The binder covered a largely helical surface of the periplasmic heavy metal sensor from Acidipila sp. EB88, where methionines lay among arginines and histidines. The design was a 78-residue minibinder. Structures and effects on binding were all computational calls from a prediction model, and none was measured.

Target sequence: MSPDRELEHLTKALNLSSDQQAQIKPILQDRQTQMMQIHEDTSTARPDKMAKMKSLDEASNSKLEAVLTADQKPKYEKMIADRKARMQEMRESHQNGGDAQPQ

Starting binder, which served as the first lead: SADEIFDKVVSKLFKAKSAEEFKKFLEEEADEALKEGKLEEYIEAFIENEYYFMSVDEEKLDALFEVLREAIKRLREQ

Structure prediction before any mutation:
Amino acid sequence: MSPDRELEHLTKALNLSSDQQAQIKPILQDRQTQMMQIHEDTSTARPDKMAKMKSLDEASNSKLEAVLTADQKPKYEKMIADRKARMQEMRESHQNGGDAQPQ
Amino acid sequence: SADEIFDKVVSKLFKAKSAEEFKKFLEEEADEALKEGKLEEYIEAFIENEYYFMSVDEEKLDALFEVLREAIKRLREQ
């Protein structure tokens, strides 16, 4: 949501240099602007908005990784994977809650 | 509907100034969804639309998962 707060988080997590912060800030700002444009588009159905959000996420991650060093890239990829794993955990808890008790 | 819940949450995601404001909103929406018998739709709105939430700041993401965990628990207790 906030590009400045996300940049602060990434800086601490990845030890970003000042030059990297300056390069990443506009990437995060552009992502938020495009997310808002996709969300506010009343002519686009939700499945199509989700496809656009996926494409935006992938493009933004590629731009971010182009700024990162070889040591920083796997840390960033782990942050992304951890977020996906938390969402997957919630999905499984929701589905398995109706499916079975742990045995 | 899940579409209506999703639209409200994403709008608040962009507008909330803090994770505390966002969390309070999420809790209020979960309480309303429970009262209307729509708690499952509430949970599914987040699970089915993950790409909207992958780019949020860490504090809002923590708030989201905290509220989701509680909502899933409340659904099971029905």

The first variant was p.Ile47Phe/p.Tyr52Ile. Binder Ile47, in helix 3, lay against target Arg91 and His94, while Tyr52, in helix 4, touched target His39, Met50 and Met53. With both mutations applied, predicted binding went up, and this variant became the current lead. Phe47 reached target Met87 and Met90 as well as Arg91 and His94, whereas Ile52 had no consistent partner. An aromatic ring suits flexible methionine side chains, so the broader packing probably helped, although neither mutation was tested alone.

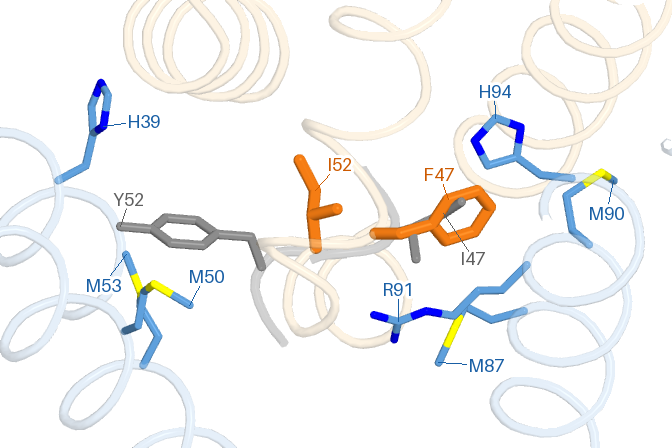
The p.Ile47Phe/p.Tyr52Ile sites, with old side chains gray, new ones orange, and target residues including Met50, Met53, Met87 and His94 blue. Here and below, any dashes link polar atoms that lie close in one sampled model; the text goes by what most predictions agree on, which may be fewer bonds.

Variant p.Glu50Ile/p.Tyr51Glu changed neighbors in helix 4. Binder Glu50 touched target Met87 and formed a salt bridge with Arg91, and Tyr51 rested on target Met53. In the computational screen, the pair was predicted to weaken binding sharply. Ile50 kept Met87 but could not pair with the arginine, and Glu51 touched target Lys54 instead of Met53. Losing both a charge pair and an aromatic contact was the likely cost.

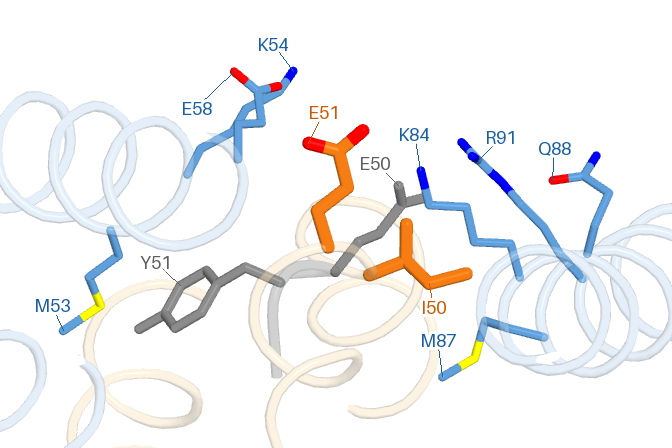
The p.Glu50Ile/p.Tyr51Glu sites with target Met53, Lys54, Met87 and Arg91.

In p.Phe47Lys/p.Phe53Met, the binder gave up the ring spanning target Met87, Met90, Arg91 and His94, along with Phe53, which touched target Met87 and made a backbone hydrogen bond to Arg83. This binder was predicted to underperform the current lead. Lys47 contacted only Arg91, and binder Met53 kept Met87 without the hydrogen bond. A positively charged chain was probably a poor substitute for a ring among methionines and beside an arginine.

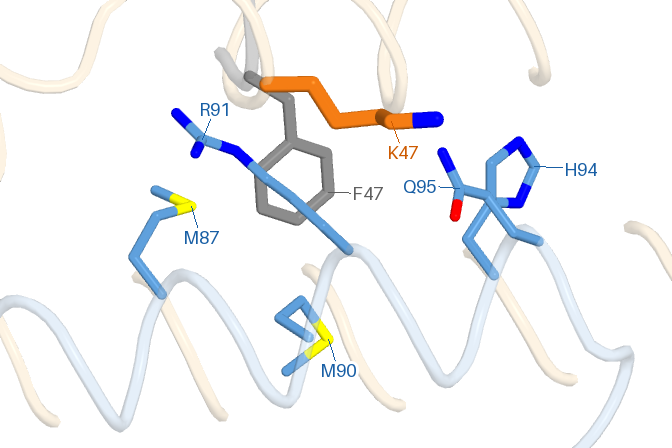
The p.Phe47Lys site with target Met87, Met90, Arg91 and His94.

Next came p.Val56Asp/p.Arg76Tyr. The backbone of binder Val56, in a loop, hydrogen-bonded to target Arg83, and Arg76, in helix 5, touched target Gly97 and Gly98, bonding to the Gly97 backbone. The variant behaved as a weaker binder in the model. Asp56 formed salt bridges with target Arg31 and Arg83 but also sat close to Glu6, while Tyr76 lost the hydrogen bond. That loss or the repulsion between acids may have outweighed the new charge pairs.

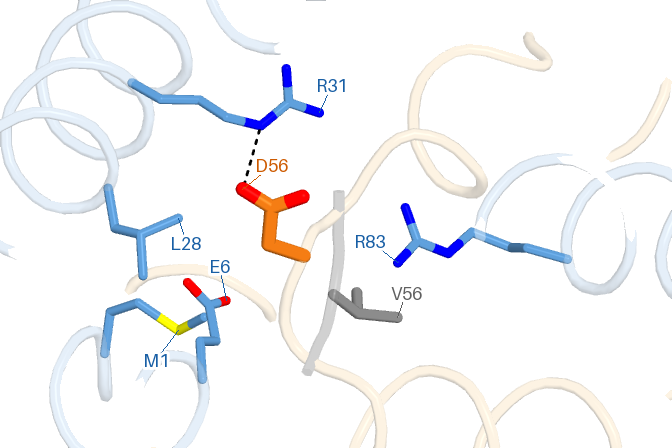
The p.Val56Asp site with target Glu6, Arg31 and Arg83.

Variant p.Phe14Tyr/p.Glu50Ile altered binder Phe14, which lay in helix 1 against target Met1, Met35, Met36 and His39, and Glu50, the partner of target Arg91. When these mutations were applied, predicted binding fell steeply. Tyr14 retained only Met35 and Met36, and Ile50 again lacked the salt bridge. Two large declines sharing p.Glu50Ile cast suspicion on that mutation, though the added hydroxyl at position 14 may also have fitted poorly.

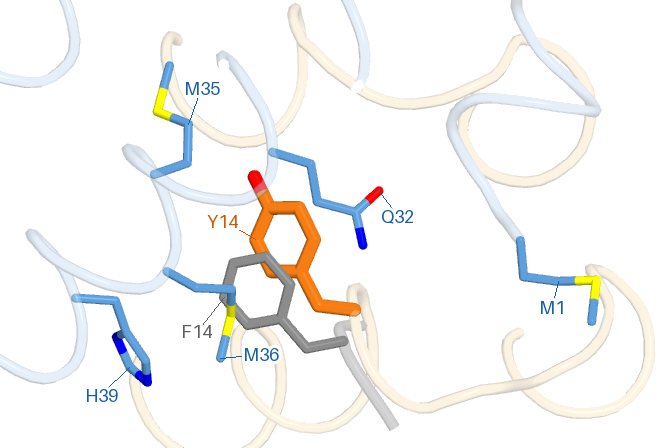
The p.Phe14Tyr site with target Met1, Met35, Met36 and His39.

The mutations p.Ala16Ser/p.Asn49Lys fell in binder loops, where Ala16 grazed target Met1 and Asn49 brushed target Arg46 and Met50. The screen predicted essentially unchanged binding, and the current lead was retained. Ser16 and Lys49 remained marginal contacts, which probably explained the tolerance. Binder Glu50 lost its salt bridge to target Arg91 here, but binder Glu48 took it up, suggesting that a neighboring acid could serve.

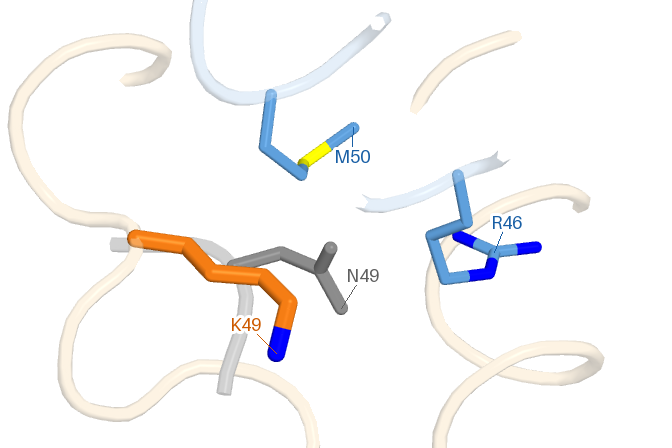
The p.Asn49Lys site with target Arg46 and Met50.

In p.Ser55Thr/p.Leu61Lys, binder Ser55 of helix 4 had touched target Met35, and Leu61 of helix 5 had leaned on target Arg83. The resulting binder was predicted to fall far short of the current lead. Thr55 still met Met35, but Lys61 placed a positive charge beside Arg83, and the backbones of binder Phe53 and Val56 lost their hydrogen bonds to that arginine. Charge repulsion was a plausible cause, though the threonine could have contributed.

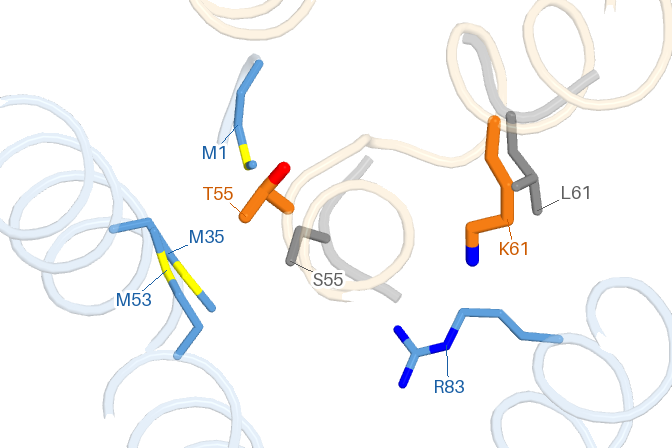
The p.Ser55Thr/p.Leu61Lys sites with target Met35 and Arg83.

Variant p.Val10His/p.Ala16Met replaced binder Val10, which sat in helix 1 against target His39, and Ala16, at the fringe near target Met1. It was modelled as a poorer binder. His10 hydrogen-bonded to His39 and reached target Met53, Met16 found no stable partner, and binder Glu40 slipped off target His94. With contacts gained at position 10, the interface offered no clear explanation.

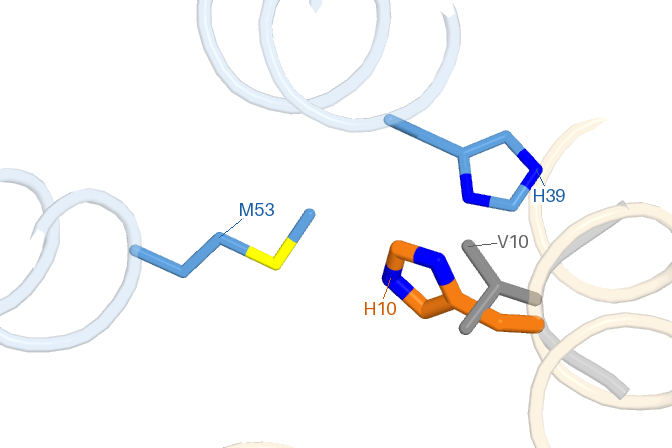
The p.Val10His site with target His39 and Met53.

Both mutations in p.Glu40Gln/p.Phe47His lay in helix 3, where binder Glu40 touched target His94 and Phe47 covered Met87, Met90, Arg91 and His94. With this pair in place, predicted binding went down. Gln40 only skimmed His94, and His47 held Met90 and Arg91, bonding to the latter through its backbone, but let go of Met87 and His94. The smaller, more polar ring probably covered this patch less well.

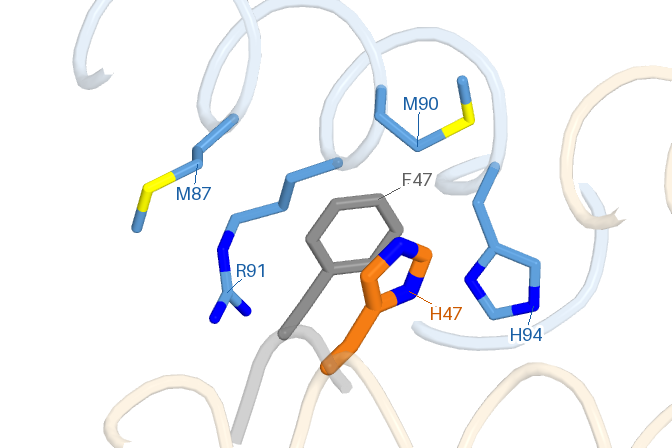
The p.Phe47His site with target Met87, Met90, Arg91 and His94.

Variant p.Asp7Val/p.Phe65Tyr involved opposite ends of the binder's sequence. Asp7 touched target His39 and paired with Arg46, while Phe65, in helix 5, lay across target Arg86, Met87 and Met90. The screen predicted weaker binding. Tyr65 kept those contacts and added a hydrogen bond to the backbone of target Arg83. Val7 lost the salt bridge, and binder Phe14 left His39. A loosened helix 1 was one possible reason, even though binder Glu48 now paired with Arg46.

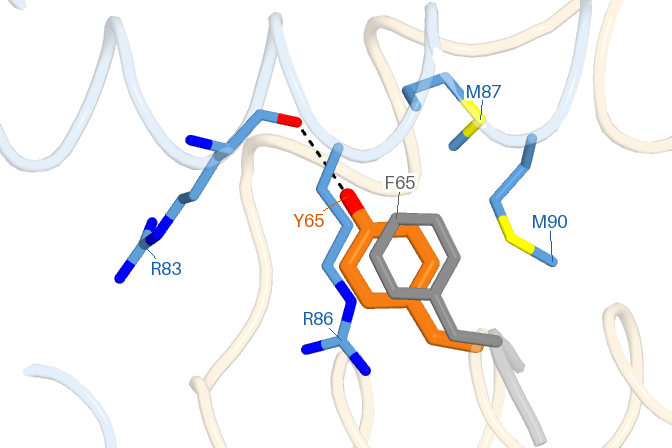
The p.Phe65Tyr site with target Arg83, Arg86, Met87 and Met90.

In p.Val10His/p.Phe14Met, the binder residues replaced were Val10, on target His39, and Phe14, on target Met1, Met35, Met36 and His39. This binder was predicted to roughly match the current lead, which stayed in place. His10 now touched target Met35 and Met53. Met14 preserved the packing on Met35, Met36 and His39 and made a backbone hydrogen bond to target Gln32. A flexible nonpolar chain could apparently stand in for the ring here, and histidine at position 10 was not always costly.

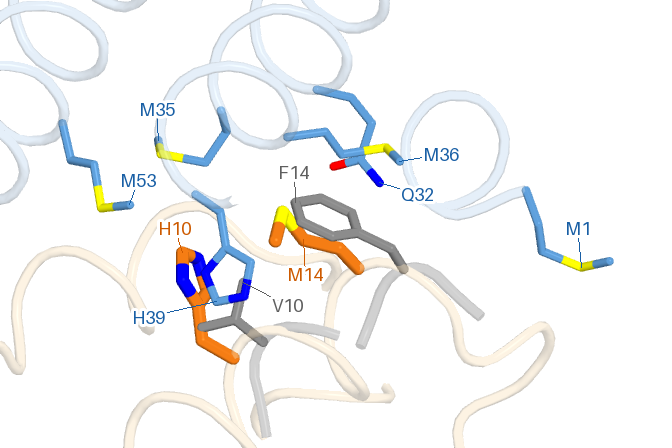
The p.Val10His/p.Phe14Met sites with target Gln32, Met35, Met36, His39 and Met53.

Variant p.Glu44Asp/p.Phe47Tyr returned to helix 3, where binder Glu44 touched target His94 and Phe47 stretched from target Met87 to His94. It behaved as a compromised binder in the prediction. Asp44 hydrogen-bonded to His94, while Tyr47 bonded to the backbone of Met87 and Arg91 but no longer lay against His94. Lysine, histidine and tyrosine at position 47 had all given up that contact, hinting that it mattered, although each came with a second mutation.

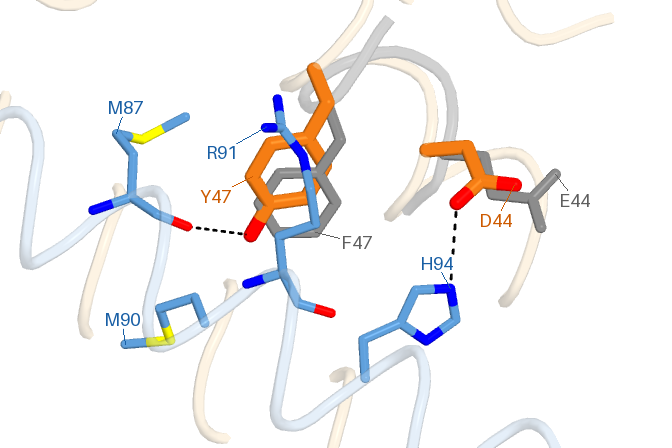
The p.Glu44Asp/p.Phe47Tyr sites with target Met87, Met90, Arg91 and His94.

The pair p.Leu61Phe/p.Asp62Asn sat in helix 5, where binder Leu61 touched target Arg83 and Asp62 formed a salt bridge with target Arg86. With both applied, predicted binding stayed about flat, and neither was carried forward. Phe61 spread over Arg83, Arg86 and Met87, and Asn62 kept a hydrogen bond to Arg86. Extra packing may have offset the lost charge, or both changes may simply have been mild.

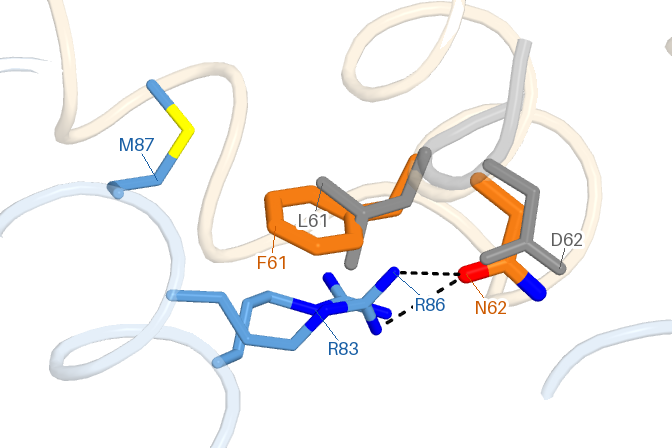
The p.Leu61Phe/p.Asp62Asn sites with target Arg83, Arg86 and Met87.

Variant p.Phe14Leu/p.Met54Leu put leucine at two binder sites. Phe14 had covered target Met1, Met35, Met36 and His39, and Met54, in helix 4, had touched target Arg83 and Lys84, with a backbone hydrogen bond to Arg83. The screen predicted a drop in binding. Both leucines kept all these partners, and Leu14 added a backbone hydrogen bond to target Gln32, so the contacts did not account for the result.

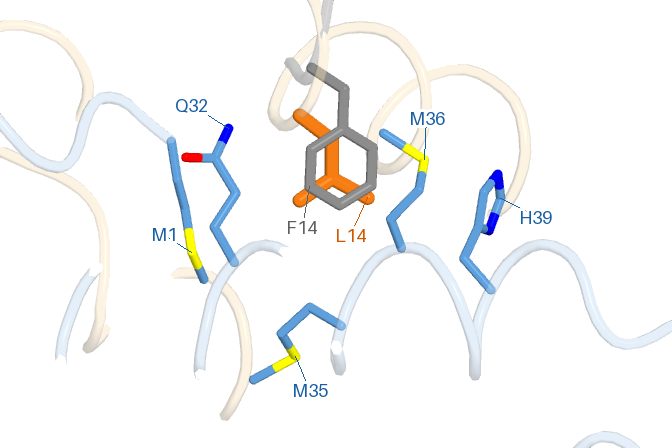
The p.Phe14Leu site with target Met1, Gln32, Met35, Met36 and His39.

In p.Val56Ser/p.Glu58Pro, binder Val56 had made a backbone hydrogen bond to target Arg83, and Glu58, at the start of helix 5, had paired with Arg83 and touched target His9. This binder was predicted to outbind the current lead by a wide margin, and replaced it. Ser56 had no lasting contact, and Pro58 kept only His9. Nearby, binder Tyr51, Ile52 and Ser55 gained target Asp57, Met53 and Arg31, respectively. Proline often suits the first turn of a helix and may have steadied this corner, but its effect could not be separated from the serine's. Binder Phe53 also lost its hydrogen bond to Arg83, which therefore seemed dispensable.

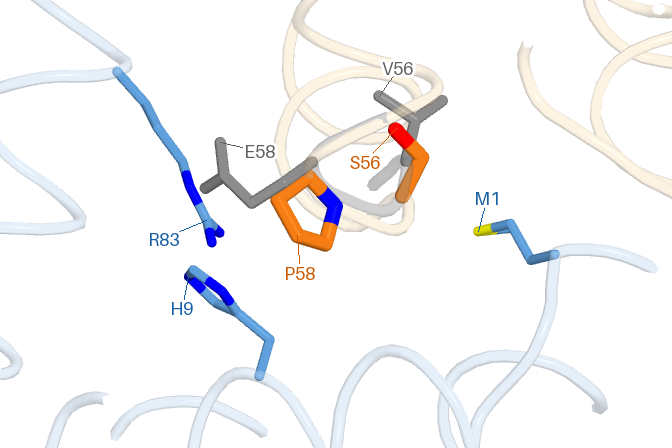
The p.Val56Ser/p.Glu58Pro sites with target Met1, His9 and Arg83.

Variant p.Lys17Glu/p.Asp57Phe changed two binder loop residues. Lys17 had no regular target partner, and Asp57 lightly touched target Ser2 and Arg5. It was modelled as a much weaker binder than the current lead. Glu17 stayed clear of the target, Phe57 pressed on target Ser2 and Gln32, and binder Tyr51 lost its contact with the target's own Asp57. Aspartate just before a helix often caps it, so removing the binder's Asp57 may have unsettled the start of helix 5.

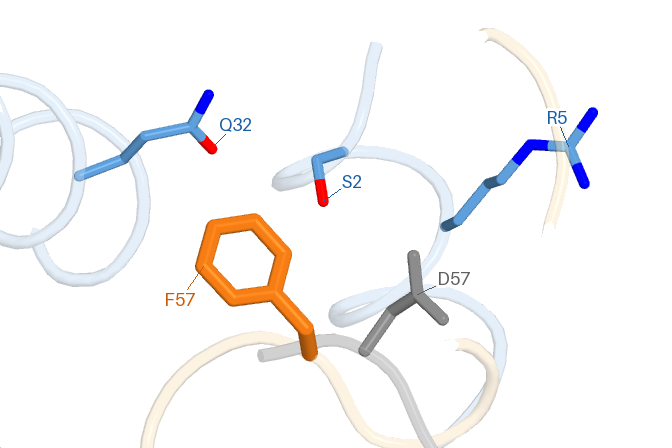
The p.Asp57Phe site with target Ser2, Arg5 and Gln32.

In p.Glu40Asp/p.Asp57Phe, the same loop mutation, near target Ser2 and Arg5, accompanied a shortening of binder Glu40, which touched target His94. When both were applied, predicted binding dropped sharply. Asp40 kept His94 and added a hydrogen bond to it, Phe57 now lay on target Met1, and binder Ser55 lost target Arg31. Two large declines with different partner mutations pointed to p.Asp57Phe, perhaps because this turn needed a small polar residue more than it needed added contact.

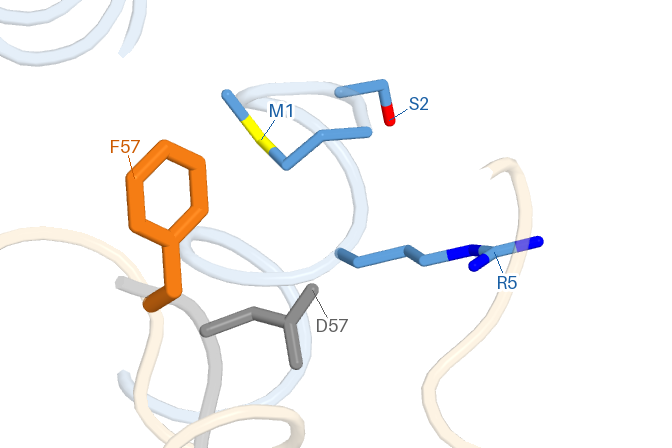
The p.Asp57Phe site with target Met1, Ser2 and Arg5.

The best design overall carried p.Ile47Phe/p.Tyr52Ile/p.Val56Ser/p.Glu58Pro. Its predicted binding was far better than that of the starting binder, and its interface was modelled with confidence.

Final sequence: SADEIFDKVVSKLFKAKSAEEFKKFLEEEADEALKEGKLEEYIEAFFENEYIFMSSDPEKLDALFEVLREAIKRLREQ

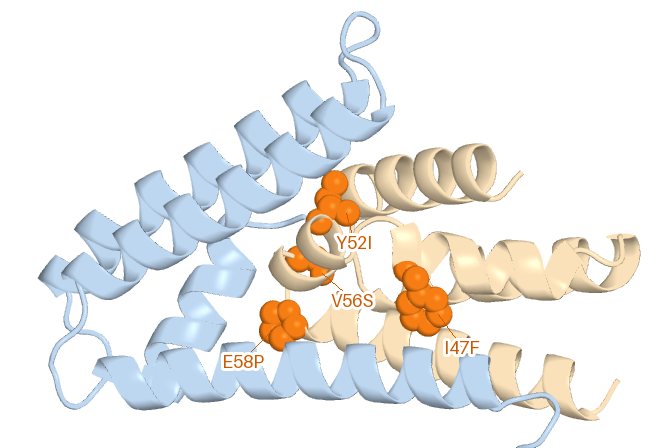
The whole final complex, with the target pale blue, the binder pale orange, and side chains that differ from the start shown as orange spheres.

The predictions favored nonpolar cover for the target's methionines. Binder Phe47 and Phe65 shared the Met87 and Met90 patch, supported by Leu68 and Ile72, and phenylalanine at position 47 was preferred to the more polar replacements tried. Binder Phe14 covered target Met35, Met36 and His39, where methionine was also tolerated in one pairing, while binder Ile52 met target Met35 and Met53, and Tyr51 lay on target Lys54 and Asp57.

Around these patches, the predictions favored acids facing arginines, notably binder Glu50 at target Arg91 and probably Asp7 at target Arg46. Beside target Arg83, binder position 61 accepted an uncharged, hydrophobic side chain, either leucine or phenylalanine. The turn into helix 5 did best with binder Ser56, Asp57 and Pro58. Since every mutation was tested in a pair, these preferences remained inferences. The changes to avoid were isoleucine at binder position 50, phenylalanine at 57, lysine at 61, and an acid at 56 close to target Glu6; added hydrogen bonds or salt bridges did not by themselves ensure better predicted binding.